Greasy side chains sit right beside charged ones on this patch of the Xcc1710-like domain-containing protein from Pseudomonadota. A binder has to cover aromatic and aliphatic groups along a helix, a strand and their loops, without stranding the neighbouring glutamates and arginine away from water or a polar partner.

The target sequence is: MALQRTIDPRQKTFTAYGEGYVSVNSERFTQPVVVTPEQIFTDWPATDFASLTPAHFEYFLGLAPEVVLFGTGAKHTFPHPQLYRSLIEAGIAIEFMNTHAACRTYNILVAEDRKVVTAVLL

The starting design, a three-helix minibinder of 68 residues, is: SILERLRLYYSARSSYFEYIYEEAKKEFGEELTEETILEFFEDYFGEFSPEVKEVLRELFLEFYRARQ

Predicted structure:
């Protein structure tokens, strides 16, 4: 039986991650996901690095983050700045790293009460 | 304050500049100069607003000079 996502008032943290998945508050995801301290979003349309568009990055504008951590999957890659120009123009920092590093960095920043959004490709 | 935020984040976290710098080294090798590195900057940031581009340009030059 697949678990339904429930309302969880606890701060969201990455509790596990491995090949092809991440877990947030013990709920496993095998799809790209966006995580904030308050919420988990599964409606982000990104699928893989090669198909990224500006709209995928514009998604984060509505979350008003101080910083976006972007996990690019198993390998660290850098998208062309034109893809995330809207974030830079809004003064929003964005950092690219492999997905496991993004999970670890998020957990550190959220423990410091930073307003962080983390998006991961798998 | 957007400009102040840019200075804070990108001066402390320069992974974009490292990526662009490594691509420039691949293209020019030991022929890198301030002129050729700014040419690479324009390839990446040329469509940005003038105010944001000027801040990023300044930070990128500081990054480049620190590695000389």
């Amino acid at each position: 039986m697949a678990l339904q996502r429930t309302i969880d008032p606890r701060q969201k943290t990455f509790t596990a991650y491995g090949e092809g998945y991440v877990s947030v508050n013990s709920e496993r995801f095998t799809q790209p996901v966006v995580v904030t301290p308050e919420q988990i979003f599964t409606d982000w349309p990104a699928t893989d690095f090669a198909s990224l568009t500006p709209a995928h990055f514009e998604y984060f504008l509505g979350l008003a983050p101080e910083v976006v951590l972007f996990g690019t999957g198993a390998k660290h890659t850098f998208p062309h700045p034109q893809l995330y120009r809207s974030l830079i123009e809004a003064g929003i920092a964005i950092e690219f790293m492999n997905t496991h590093a993004a999970c670890r960095t998020y957990n550190i920043l959220v423990a410091e009460d930073r307003k962080v959004v983390t998006a991961v490709l798998l | 304050s957007i400009l102040e935020r840019l200075r804070l984040y990108y001066s402390a976290r320069s992974s974009y500049f490292e990526y662009i710098y490594e691509e420039a080294k691949k293209e020019f090798g030991e022929e890198l100069t301030e002129e050729t590195i700014l040419e690479f900057f324009e390839d990446y940031f040329g469509e940005f607003s003038p105010e944001v581009k000027e801040v990023l340009r300044e930070l990128f030059l500081e990054f480049y000079r620190a590695r000389q």

Every structure here is a prediction, and computation, not experiment, decides whether a change helps, hurts or leaves binding alone. Each step is compared with the parent sequence, the best design up to that point. All substitutions are in the binder, and all residues mentioned with numbers above 60 belong to the target.

## Step 1: Tyr16

Y16T replaces a tyrosine in the binder's first helix that rests against the target's Phe78, Tyr84, Ile94 and Phe96 and hydrogen-bonds to the Ile94 backbone. The modelled interaction gets much stronger, and the substitution is kept.

Threonine touches Pro81 and hydrogen-bonds to Tyr84. Since it wins while touching less, the tyrosine may be too bulky for the helix to settle comfortably.

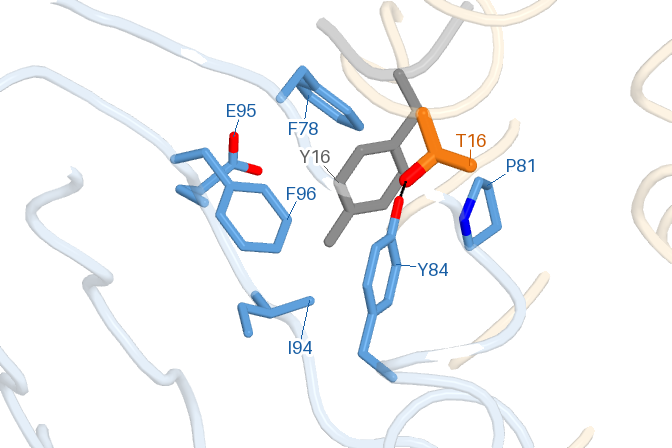
Y16T near the target's Phe78, Pro81 and Tyr84, with the old side chain gray, the new one orange and target residues blue. Throughout, dashed lines are the polar contacts of just the one model drawn; the discussion ignores those that don't recur across predictions.

## Step 2: Ser15

Next door, S15L removes a serine that touches the target's Phe78 and hydrogen-bonds to Glu95. Predicted binding weakens, so serine stays.

Leucine still reaches Phe78 but offers the carboxylate no hydrogen bond. A greasy group beside that charge is a plausible cost.

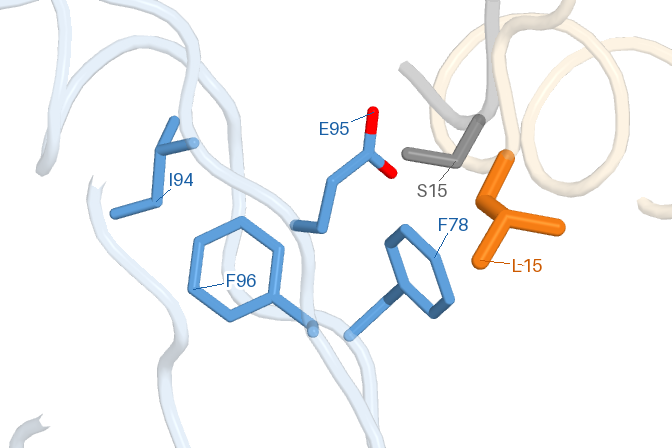
S15L beside the target's Phe78 and Glu95.

## Step 3: Arg5

R5K swaps one positive side chain for another in the first helix, where arginine lies against the target's Gly91 and hydrogen-bonds to its backbone. The modelled interaction holds steady, and the parent sequence is retained.

Lysine keeps the contact without the hydrogen bond, suggesting that this bond contributes little.

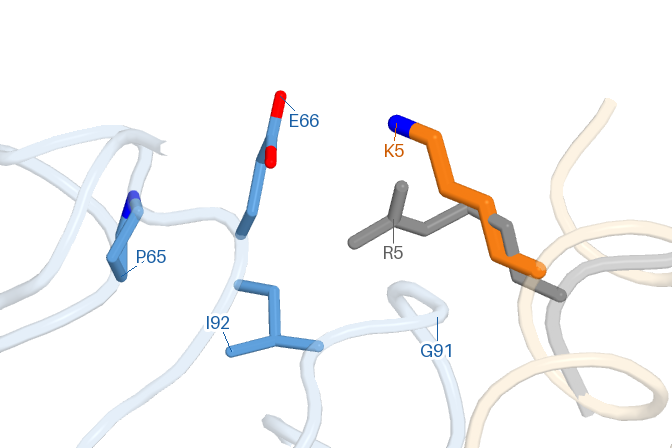
R5K near the target's Gly91 and Ile92.

## Step 4: Three tyrosines

Y9N, Y19N and Y44H arrive together. In the first helix, Tyr9 touches the target's Ala93, and Tyr19 touches Phe78 and Pro81. In the second, Tyr44 sits on His80 and Pro81, with a backbone hydrogen bond to Gln82. The modelled interaction strengthens, and all three carry forward.

Asn9 keeps Ala93 and hydrogen-bonds to the Gly91 backbone, which Arg5 stops doing. Asn19 stays on Phe78, and His44 on His80 and Pro81. The binder's Phe45 and Phe48 also reach Pro81. Smaller polar groups may allow a closer fit, though no single substitution can claim the gain.

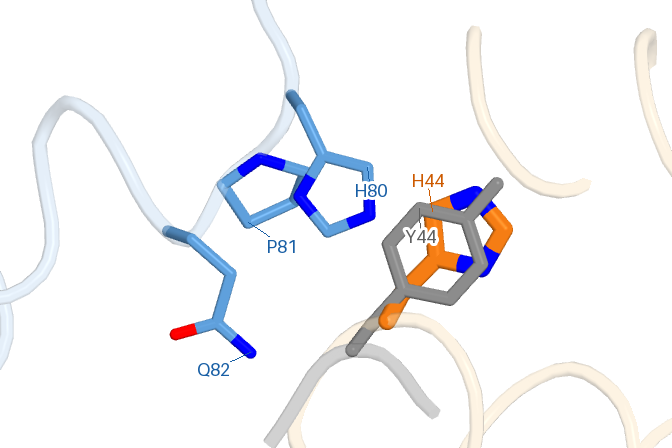
Y44H with the target's His80, Pro81 and Gln82.

## Step 5: Positions 5, 15, 48 and 52

This step combines R5K, S15R, F48L and V52I. Arg5 touches the target's Gly91, while Ser15 meets Phe78 and hydrogen-bonds to Glu95 and the Phe96 backbone. Phe48, in a binder loop, spans Pro81, Arg85, Ile88 and Glu89, and Val52 in the third helix touches Glu89. The result is a much weaker modelled interaction, and the set is dropped.

Lys5 and Ile52 keep their partners. Arg15 trades the serine's hydrogen bonds for a salt bridge to Glu95, Leu48 loses Pro81, and Thr16 loses its bond to Tyr84. These losses may together outweigh the added charge pairing.

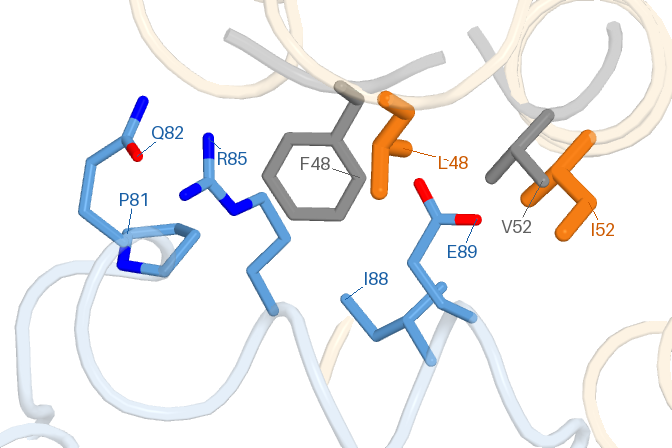
F48L and V52I near the target's Pro81, Arg85, Ile88 and Glu89.

## Step 6: Along the first helix

I2V, S15G, T16I and N19H change residues that touch the target's Ala90 (Ile2), Phe78 (the other three), Glu95 and Phe96 (Ser15), and Tyr84 (Thr16). Predicted binding is essentially unchanged, and none is adopted.

Val2 and His19 keep the old contacts. Gly15 gives up the serine's hydrogen bonds, while Ile16 nestles against Phe78, Tyr84 and Phe96. Better nonpolar packing may be offsetting a loss at position 15.

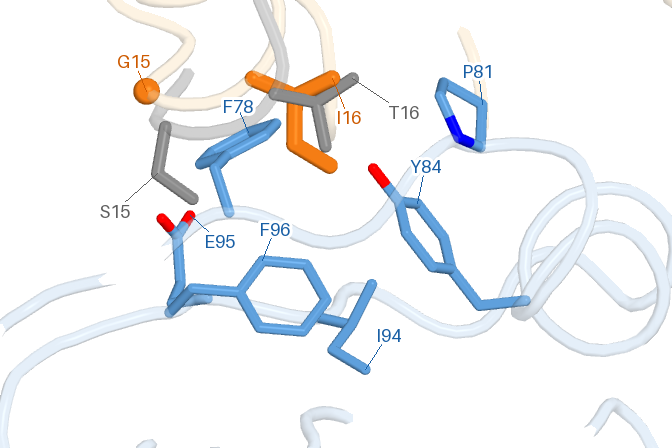
T16I and S15G near the target's Phe78, Tyr84, Glu95 and Phe96.

## Step 7: Arg5 and Phe45

R5F alters the residue on the target's Gly91, and F45L alters a second-helix ring on Pro81. The modelled interaction gets far weaker, and both are discarded.

No reliable binding arrangement emerges, so there are no new contacts to explain which substitution is responsible.

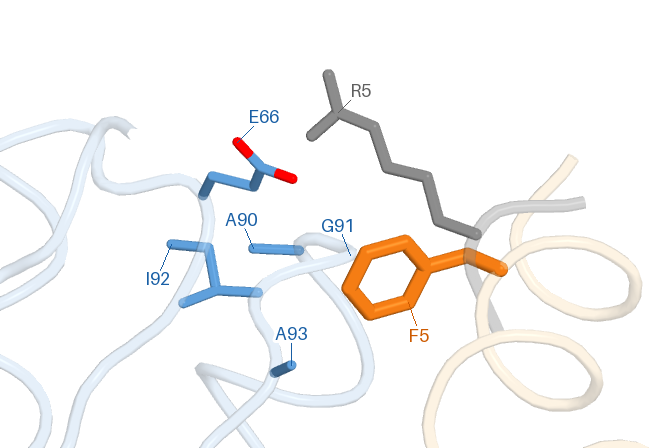
R5F beside the target's Ala90, Gly91 and Ile92.

## Step 8: Positions 5, 10, 16 and 56

R5Q, Y10M, T16V and L56N come as a set. Arg5 touches the target's Gly91, Tyr10 leans on Ile88, Thr16 meets Phe78 and hydrogen-bonds to Tyr84, and Leu56 in the third helix grazes Ile88. Predicted binding falls sharply, leaving the parent sequence in place.

The binder's placement is again uncertain. One possibility is that polar asparagine at position 56 disturbs the packing of the binder's own helices.

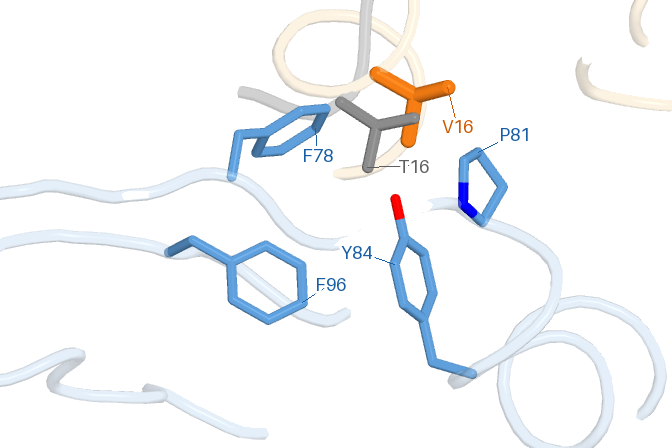
T16V near the target's Phe78, Tyr84 and Phe96.

## Step 9: Positions 5, 16, 48 and 56

Here R5Y, T16E, F48G and L56N replace the binder's contacts with Gly91, with Phe78 and Tyr84, with the helix from Pro81 to Glu89, and with the edge of Ile88, respectively. A large loss in the modelled interaction follows, and nothing is kept.

Without a trustworthy complex, the reasons are guesses. Glycine removes a broadly packed ring, and glutamate brings a charge toward an aromatic patch.

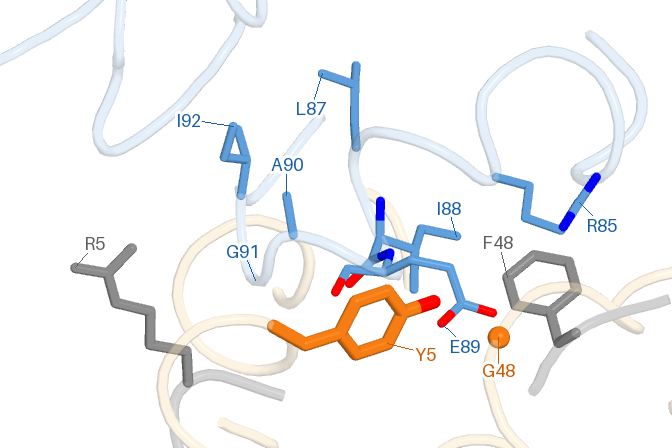
F48G and R5Y, with the variant laid onto the earlier design's pose, near the target's Arg85, Ile88, Glu89 and Gly91.

## Step 10: Positions 16, 43, 47 and 49

T16I is joined by D43E, E47D and S49K. Thr16 contacts the target's Phe78 and Tyr84, and Asp43 in the second helix brushes His80. In the following loop, Glu47 touches Gln82 and Ser49 hydrogen-bonds to Glu89. The modelled interaction gets stronger, making this the new parent sequence.

Ile16 rests on Tyr84 and Phe96, and Glu43 still only skims His80. The shorter Asp47 hydrogen-bonds to Gln82 and pairs with Arg85 through a salt bridge and a backbone hydrogen bond. Lys49 lies along Glu89, keeping the backbone hydrogen bond. Matched charges and nonpolar packing may both contribute.

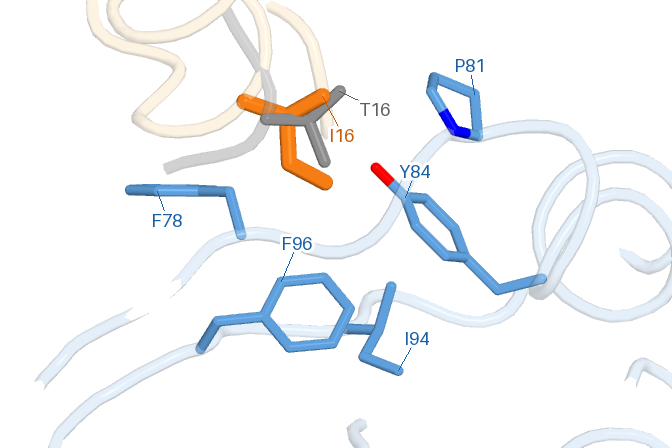
T16I among the target's Phe78, Tyr84 and Phe96.

## Step 11: Leu6 and Glu18

L6I and E18G both fall in the first helix. Leu6 touches the target's Ile88, and Glu18 has no consistent partner. Predicted binding improves, and the pair carries forward.

Ile6 only grazes Ile88 and Gly91, and Gly18 has no steady contact either. Elsewhere, the binder's Ile16 reaches Phe78 and Leu56 settles onto Ile88. The benefit may be an indirect repacking, since the substituted residues' own contacts do not explain it.

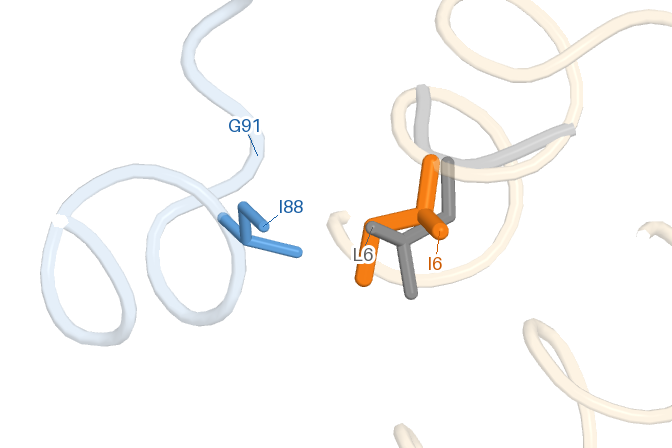
L6I beside the target's Ile88 and Gly91.

## Step 12: Positions 9, 15, 16 and 49

N9F, S15E, I16Q and K49S are made together. Asn9 touches the target's Ala93 and hydrogen-bonds to the Gly91 backbone, while Ser15 touches Phe78 and bonds to Glu95. Ile16 covers Phe78, Tyr84 and Phe96, and Lys49 lies on Glu89. The modelled interaction gets weaker, so the parent sequence stands.

Gln16 keeps the aromatic contacts and adds hydrogen bonds to Tyr84 and the Ile94 backbone. However, Phe9 and Glu15 lose their predecessors' hydrogen bonds, and Ser49 keeps only its backbone bond to Glu89. Glu15 may also repel Glu95.

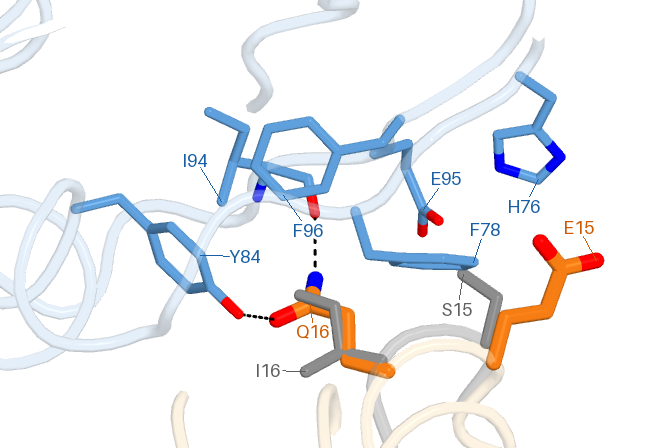
I16Q and S15E near the target's Phe78, Tyr84, Ile94 and Glu95.

## Step 13: Ser11 and Ser15

S11I changes a first-helix residue with no regular target contact, and S15G removes the side chain that meets Phe78 and Glu95. This pair lowers predicted binding and is set aside.

Ile11 finds no lasting partner, and Gly15 hardly reaches Phe78. The binder's Ile2 also leaves Ala90, and Leu56 leaves Ile88. Glycine was tolerated in step 6, so context may matter: with Gly18 now nearby, it could loosen the helix.

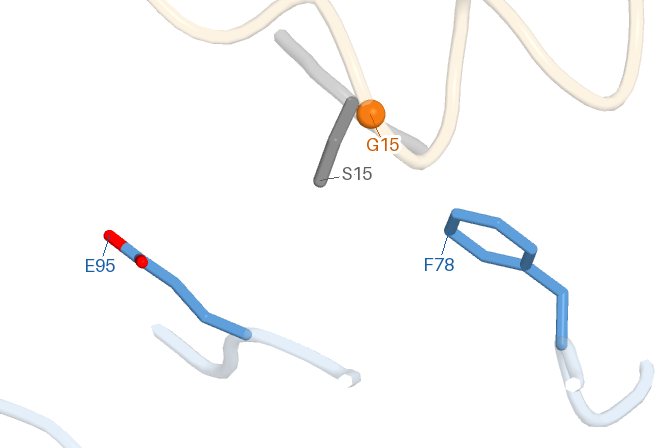
S15G beside the target's Phe78 and Glu95.

## Step 14: Positions 5, 6, 15 and 49

The substitutions are R5Y, I6V, S15T and K49P. Arg5 touches the target's Gly91, Ile6 skims Ile88 and Gly91, Ser15 meets Phe78 and Glu95, and the Lys49 backbone hydrogen-bonds to Glu89. The modelled interaction weakens greatly, and the variant is rejected.

No dependable arrangement is predicted. Proline lacks the backbone NH needed to donate a hydrogen bond, making it one suspect. Tyr5 is another, as every variant without a positive charge there has fared badly, though always alongside other changes.

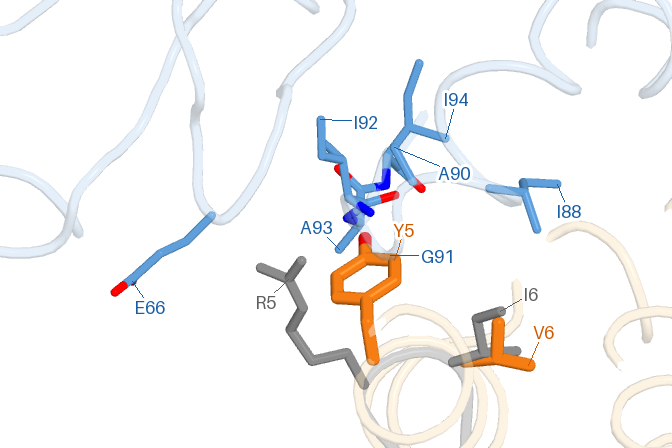
R5Y and I6V, with the variant laid onto the earlier design's pose, near the target's Ile88, Gly91 and Ala93.

## Step 15: His44

H44F exchanges the ring that sits on the target's His80 and Pro81. Weaker predicted binding results, and histidine remains.

Phenylalanine touches the same residues, while at Phe78 the binder's Ser15 loses contact and Ile20 gains it. The contacts give no clear explanation, though this spot may prefer a smaller, more polar ring.

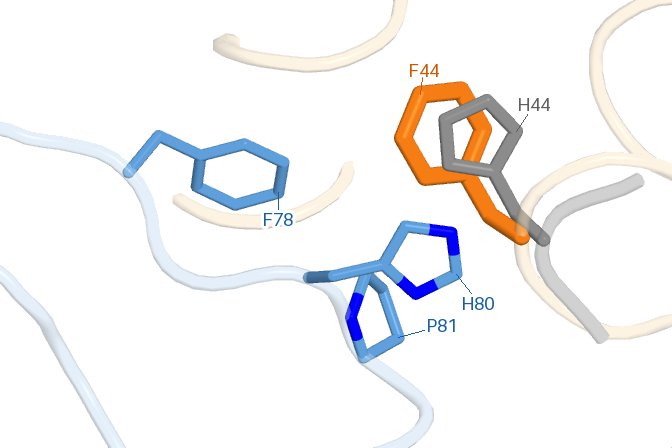
H44F with the target's Phe78, His80 and Pro81.

## Step 16: Positions 2, 13, 22 and 33

I2V, R13L and E22Q lie in the first helix, and T33N in a loop. Only Ile2 has a steady target partner, Ala90. The modelled interaction gets stronger, and all four are kept.

Val2 stays on Ala90, Leu13 brushes Ile88, and Gln22 and Asn33 make no lasting contact. The binder's Ala12 now touches Glu95 and Asp47 leans on Gln82, while Tyr10 leaves Ile88 and Ser15 loses its bond to Glu95. That bond is apparently dispensable here, and the source of the gain is unclear.

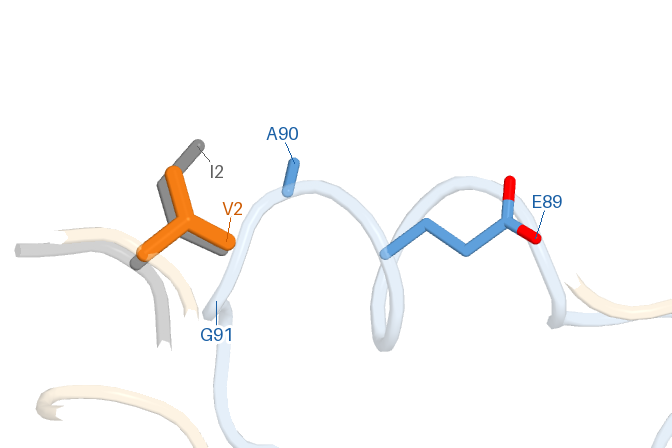
I2V near the target's Glu89, Ala90 and Gly91.

## What the predictions favor

The design from step 16 is the best overall, with a confidently modelled interface and much stronger predicted binding than the start.

Its sequence is: SVLERIRLNYSALSSIFGNIYQEAKKEFGEELNEETILEFFEEHFGDFKPEVKEVLRELFLEFYRARQ

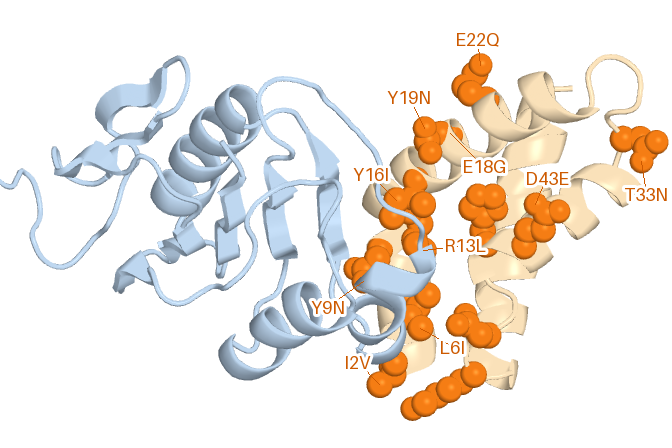
The whole final complex, with the target pale blue, the binder pale orange and side chains that differ from the start as orange spheres.

Against the target's Phe78, Tyr84 and Phe96, the predictions favor a compact side chain at binder position 16. Threonine clearly beats tyrosine, and isoleucine serves in the best design. Along the target's helix, they favor keeping Phe45 on Pro81, Phe48 across Pro81, Arg85, Ile88 and Glu89, and the aliphatic Val52 and Leu56 on Glu89 and Ile88.

Around that packing, the best design places Asn9 at the Gly91 backbone, Asn19 on Phe78, His44 on His80 and Pro81, Asp47 opposite Arg85, and Lys49 on Glu89 with its backbone free to hydrogen-bond. Most of these preferences rest on grouped substitutions and remain tentative.

The clearest things to avoid are tyrosine at 16, leucine in place of the small, polar Ser15, and phenylalanine at 44. With less certainty, the predictions also argue against an uncharged residue at 5, a smaller one at 48, proline at 49 and asparagine at 56.